A binder for this site on the bacterial preprotein translocase subunit TatB has to cover greasy and charged groups at once. A target helix presents M39 and L43 among the polar N36, E40 and R47, while a neighbouring strand runs from F53 to E57 and leads into an acidic turn.

The target sequence: MVTIDARGLSCPIPVLKTKQAVKNKEKDLEIISDNNASMENILKYLRAEGYNFAVTEVEDDYIIKAKG

The starting nanobody: QVQLVESGGGLVQTGDSLRLSCAASGRTSSIAQLGWFRQAPGKERELVAAIYRRGGTTYYADFAKGRFTISRDNAKNMLYLRMSSLKPEDTAVYYCAAASEIYDWDDIEKYAYWGQGTQVTVSS

Residues are numbered sequentially along each chain, without an antibody numbering scheme. All structures here are computed, as is every verdict on whether a mutation helps, harms or leaves binding alone. Each mutant is built on, and compared with, the parent sequence, meaning the best design so far.

The first mutant, A32S in CDR1 with G55D in CDR2, comes out ahead in the prediction. Both old residues only graze the target. S32 now hydrogen-bonds to the target's E57, and D55 rests against the target's N36 and hydrogen-bonds to it. There are apparent costs: D55 sits near the like-charged target residue E40, and the binder's R53 loses its salt bridge to E57. Both mutations enter the parent sequence.

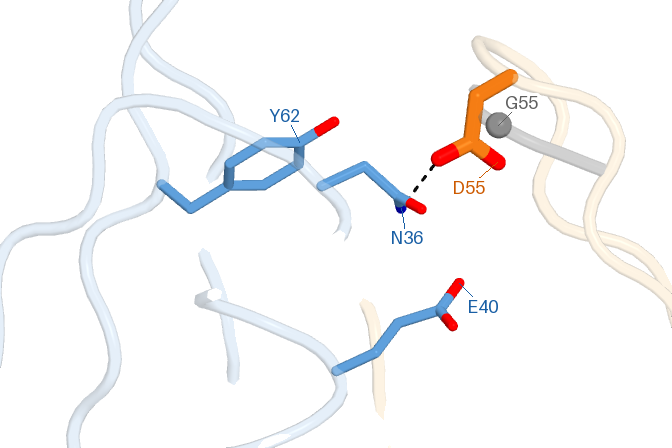
G55D near the target's N36, E40 and Y62, with the old side chain gray, the new one orange and target residues blue. In every panel, a dashed line is a polar contact in that particular model; the text goes by what most predictions agree on, which may be fewer bonds.

R54F with T57Y is predicted to weaken binding greatly, and the model finds no reliable pose. In the parent, R54 lies against the target's E57, forms a salt bridge with it and hydrogen-bonds to the backbone of target E59, while the binder's T57 hydrogen-bonds to the target's E40. Phenylalanine can make neither of arginine's polar bonds, and tyrosine may be too long to replace threonine.

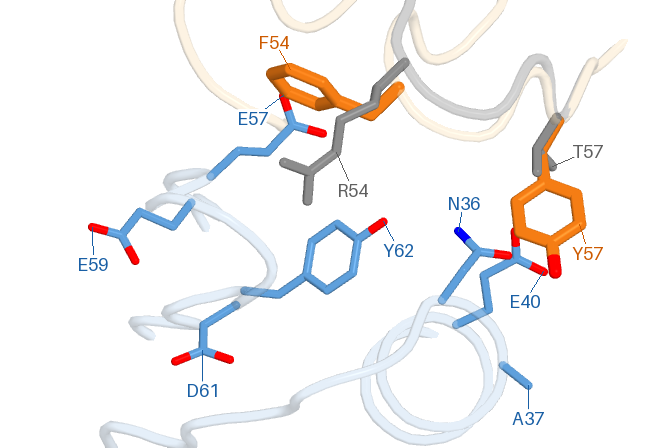
R54F and T57Y laid onto the parent's pose, near the target's E40, E57, E59 and Y62.

In CDR3, Y103W plus D104N falls far behind in the prediction, with no dependable placement. Y103 normally rests on the target's A54, and D104 touches the target's F53 and pairs with its R47. Asparagine keeps aspartate's shape but gives up the charge, a plausible cost, although the larger ring at 103 could also be responsible.

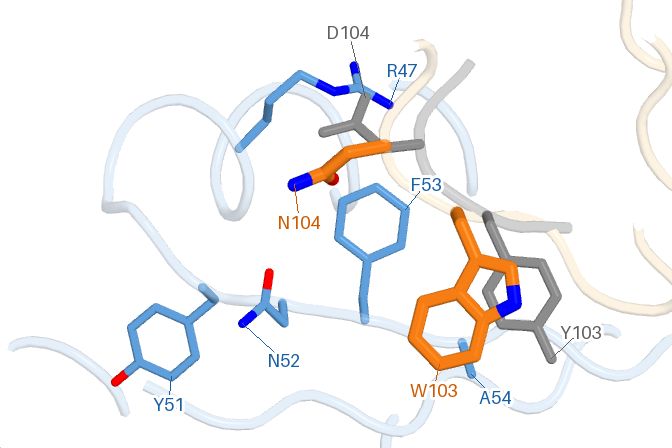
D104N and Y103W beside the target's R47, F53 and A54.

Combining D55R with I102F sharply lowers predicted binding and leaves the pose uncertain. Arginine might seem a better neighbour for the target's E40, but it replaces the aspartate bonded to target N36. I102 makes a backbone hydrogen bond with the target's V55 and nestles against V55 and E57, where a rigid ring may fit poorly.

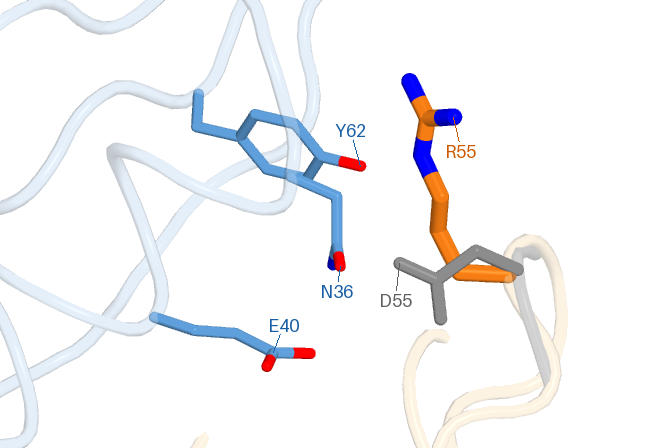
D55R laid onto the parent's pose, near the target's N36, E40 and Y62.

S32N with Y103I also comes out far behind, without a credible computed pose. Asparagine may not reproduce serine's short hydrogen bond to the target's E57, and branched isoleucine offers the target's A54 a very different surface from a flat ring.

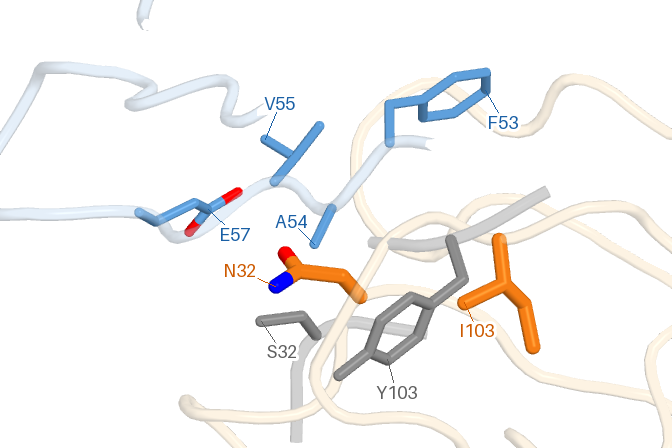
Y103I and S32N beside the target's F53, A54, V55 and E57.

For S32H with D104T, the prediction is much weaker binding and no settled arrangement. Histidine is bulky for serine's place by the target's E57, and neutral threonine cannot form a salt bridge with the target's R47.

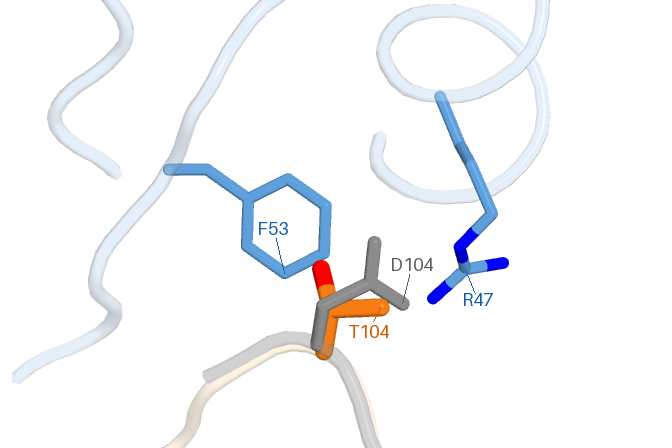
D104T laid onto the parent's pose, beside the target's R47 and F53.

R54S with D55G is predicted to weaken binding severely, and the model cannot place the nanobody with confidence. Serine lacks arginine's charge and reach toward the target's E57 and E59, while glycine has no side chain to offer the target's N36. Two adjacent sets of contacts are at stake, so this mutant alone cannot tell them apart.

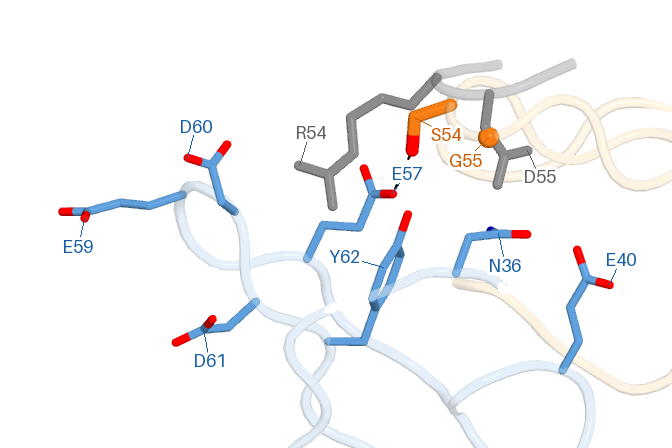
R54S and D55G near the target's N36, E40, E57 and E59.

I102V with Y103F lands far behind in the prediction, its pose unresolved. Valine takes one carbon from the side chain against the target's V55, and phenylalanine takes the hydroxyl from the ring on the target's A54. The parent's contacts do not explain so large an effect from such modest changes.

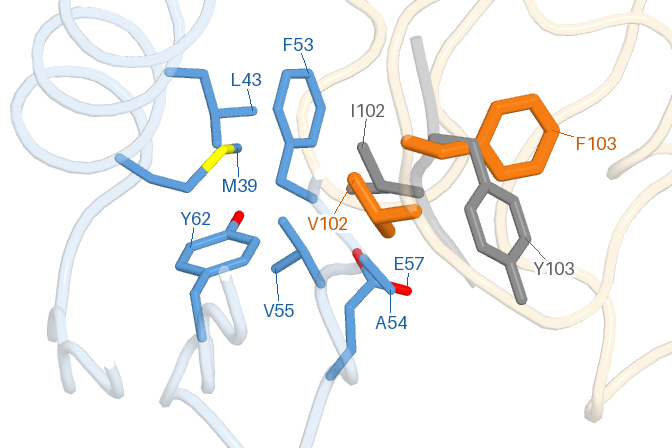
I102V and Y103F laid onto the parent's pose, near the target's M39, A54, V55 and E57.

Predicted binding drops steeply with R54I plus W105S, and no trustworthy pose emerges. Isoleucine cannot pair with the target's E57. W105 only brushes the target's R47, which makes position 54 the more obvious suspect, though a tryptophan could also support the shape of CDR3.

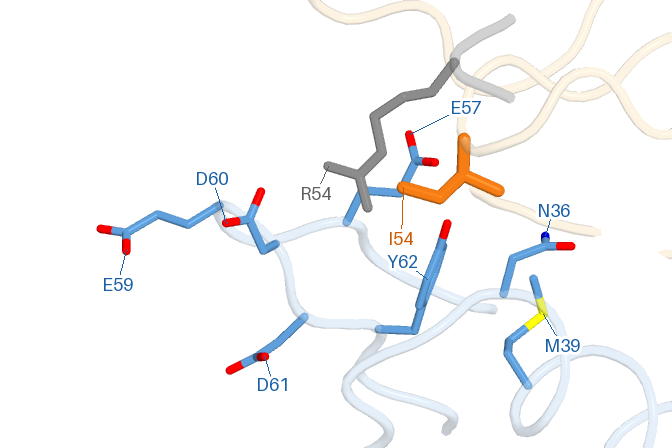
R54I laid onto the parent's pose, near the target's E57, E59, D60 and Y62.

R54K with I102W comes out far behind in the prediction and lacks a convincing pose. Lysine keeps the positive charge, but its single amino group may not bridge the target's E57 and E59 as arginine's broad tip does. Tryptophan meanwhile puts much more bulk against the target's V55.

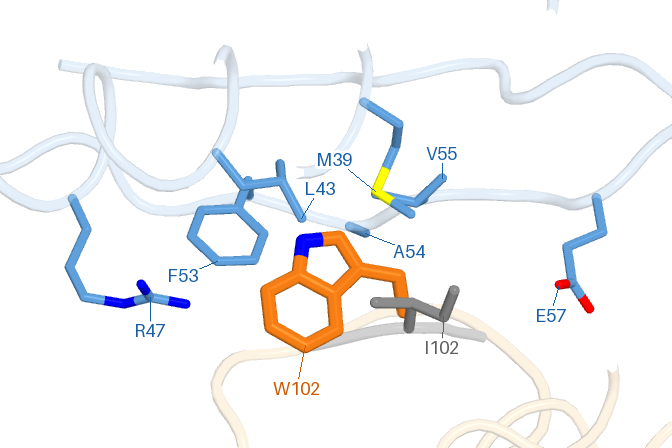
I102W laid onto the parent's pose, near the target's M39, L43, V55 and E57.

Pairing R54K with E101S likewise gives a large predicted loss and an uncertain placement. Serine is probably too short to keep glutamate's hydrogen bond to the target's T56. Two setbacks involving lysine hint that charge alone is insufficient at binder position 54, but neither isolates it.

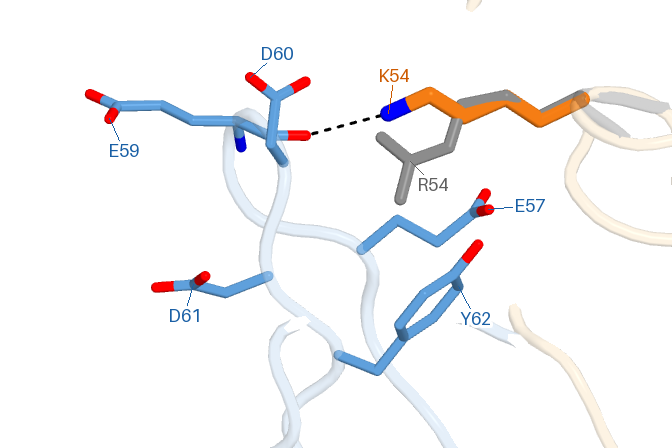
R54K beside the target's E57, E59, D60 and Y62.

R54Y with D104E is predicted to weaken binding markedly, again without a reliable pose. Tyrosine can donate a hydrogen bond but cannot form a salt bridge with the target's E57. Glutamate retains the charge facing the target's R47, so it is chemically the milder change.

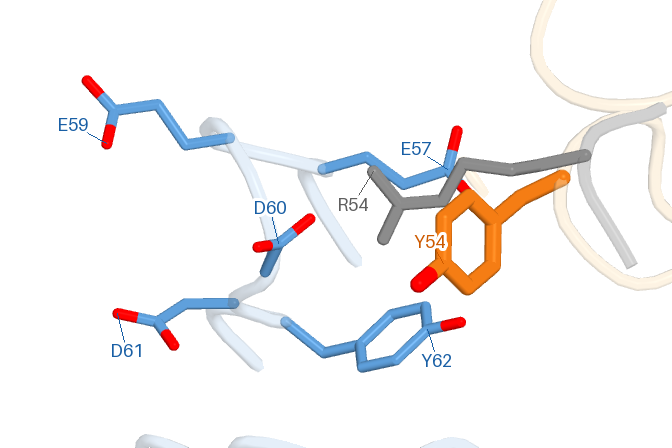
R54Y laid onto the parent's pose, near the target's E57, E59, D60 and Y62.

The prediction puts S32T with D104F far behind and leaves its position on the target in doubt. Threonine keeps a hydroxyl for the target's E57, though it adds a methyl group. Phenylalanine might suit the target's F53, but it leaves the target's R47 without its acidic partner.

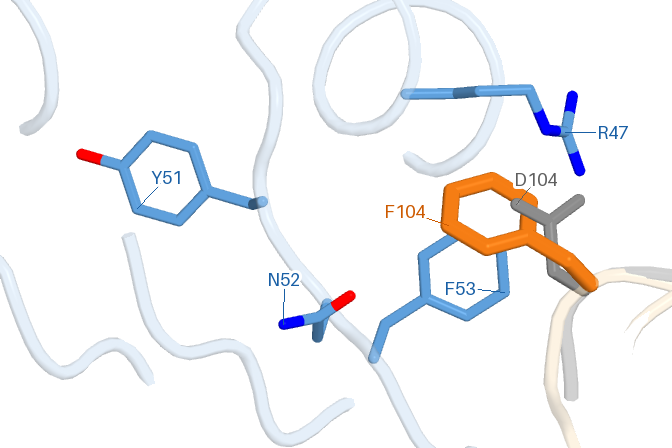
D104F laid onto the parent's pose, near the target's R47, Y51 and F53.

D55W with I102L comes out far behind in the prediction, although here the model does give a pose. W55 spreads over the target's N36, M39 and Y62, and hydrogen-bonds to E40 instead of N36. L102 keeps the backbone bond and packing with the target's V55, and trades contact with E57 for M39. These reasonable-looking contacts do not explain the loss, a reminder that touching more of the target need not improve a design.

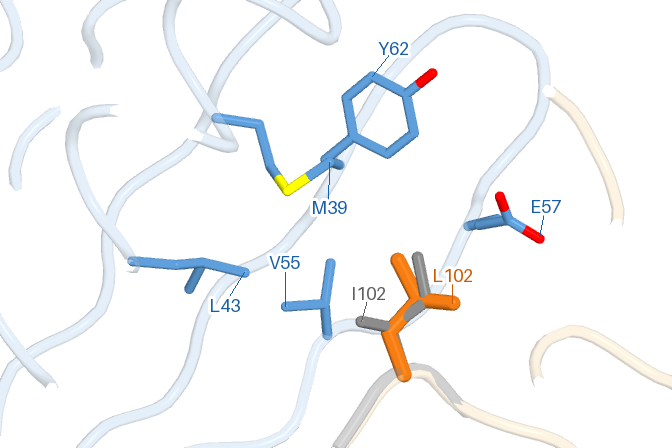
I102L among the target's M39, L43, V55, E57 and Y62.

With I102L and D104I, predicted binding is much weaker and the pose cannot be trusted. Leucine shifts the branch point of the side chain against the target's V55, and isoleucine puts hydrocarbon where the target's R47 had a countercharge.

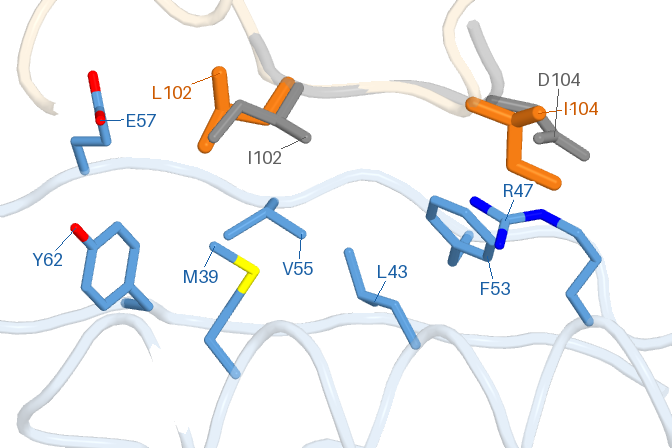
I102L and D104I laid onto the parent's pose, near the target's M39, R47, F53 and V55.

R54F with D55L trails far behind in the prediction, with no well-defined complex. Neither greasy side chain can replace the parent's polar bonds to the target's N36, E57 and E59, which probably matters beside so acidic a turn.

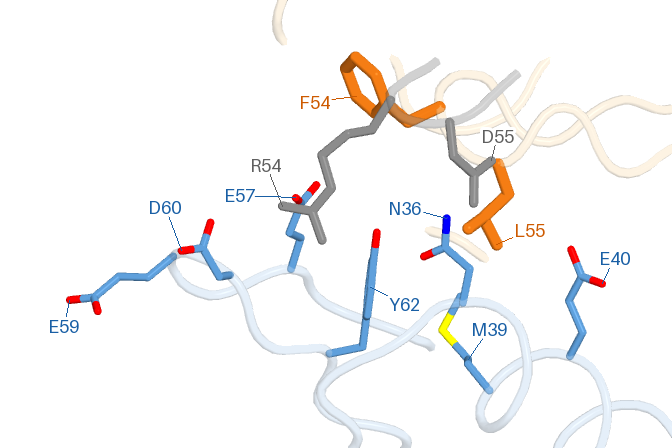
D55L and R54F near the target's N36, E40, E57 and E59.

Y52R with D104E is predicted to strengthen binding. In the parent, Y52 only skims the target's N36, M39, E40 and L43. R52 forms a salt bridge with E40, although it approaches the like-charged target residue R47 and the binder's T57 loses its hydrogen bond to E40. E104 keeps aspartate's contacts with the target's R47 and F53, salt bridge included.

The new ion pair is a plausible source of the gain, though neither mutation is tested alone. Since glutamate is tolerated here, the earlier loss with R54Y and D104E probably owes more to position 54. Both R52 and E104 join the parent sequence.

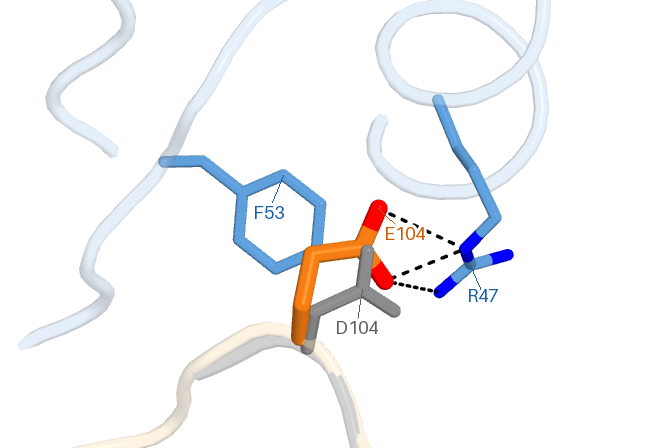
D104E beside the target's R47 and F53.

D55G with D107E comes out far ahead in the prediction. Returning to glycine leaves only a slight touch on the target's N36, but removes a negative charge near the target's E40. E107 grazes the target's F53, where D107 had no steady contact. Elsewhere, the binder's T57 regains its hydrogen bond to E40, and I102 gains packing on the target's M39 while losing it on E57.

Relief of repulsion may let the loops settle better, but the two mutations share the credit. The result also suggests that serine was the main liability in R54S with D55G, although that mutant had a different parent. Both mutations are kept.

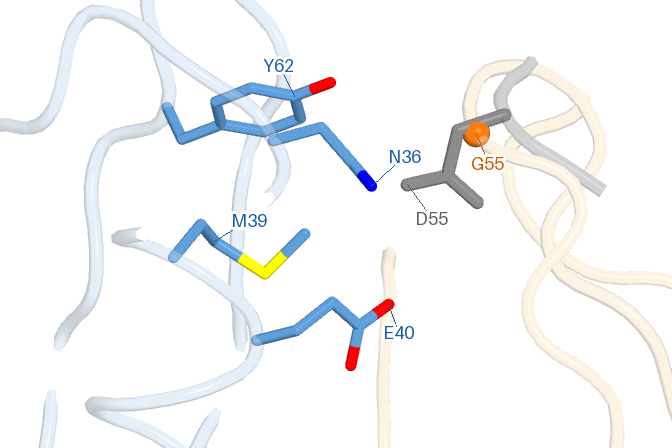
D55G near the target's N36, M39, E40 and Y62.

This mutant is the best design overall. It carries A32S, Y52R, D104E and D107E, has a confidently modelled interface and is predicted to bind far better than the starting nanobody.

Its sequence: QVQLVESGGGLVQTGDSLRLSCAASGRTSSISQLGWFRQAPGKERELVAAIRRRGGTTYYADFAKGRFTISRDNAKNMLYLRMSSLKPEDTAVYYCAAASEIYEWDEIEKYAYWGQGTQVTVSS

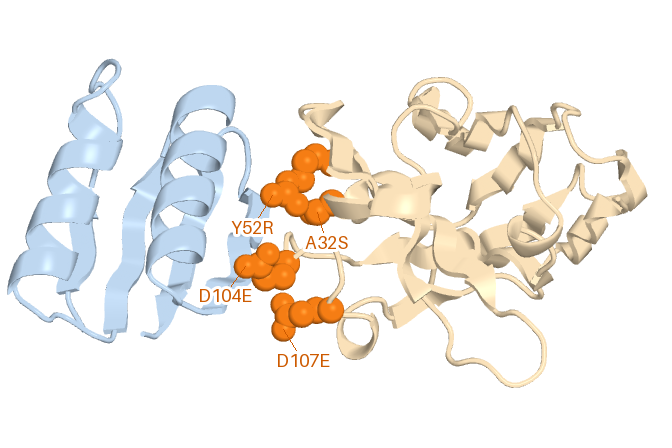
The whole final complex, with the target pale blue, the binder pale orange and side chains that differ from the start shown as orange spheres.

The predictions favor a binder that answers this target's charges around a small hydrophobic contact. In CDR2, that means arginine at 54 for the target's E57 and the backbone of E59, and arginine at 52 with threonine at 57 for the target's E40. Glycine at 55 keeps extra negative charge away from E40, and a small hydroxyl at 32 in CDR1 adds a bond to the target's E57.

In CDR3, they favor E101 bonded to the target's T56, I102 against its M39 and V55, Y103 on its A54, and an acid at 104 for its R47. Glutamate at 107 accompanies the best result but makes little direct contact.

The changes to avoid are replacing R54, even with lysine, neutralizing position 104, reshaping I102 or Y103, and enlarging S32. Every such mutant fares much worse in the prediction, but each carries two mutations, so the recurring patterns are firmer guides than any single substitution.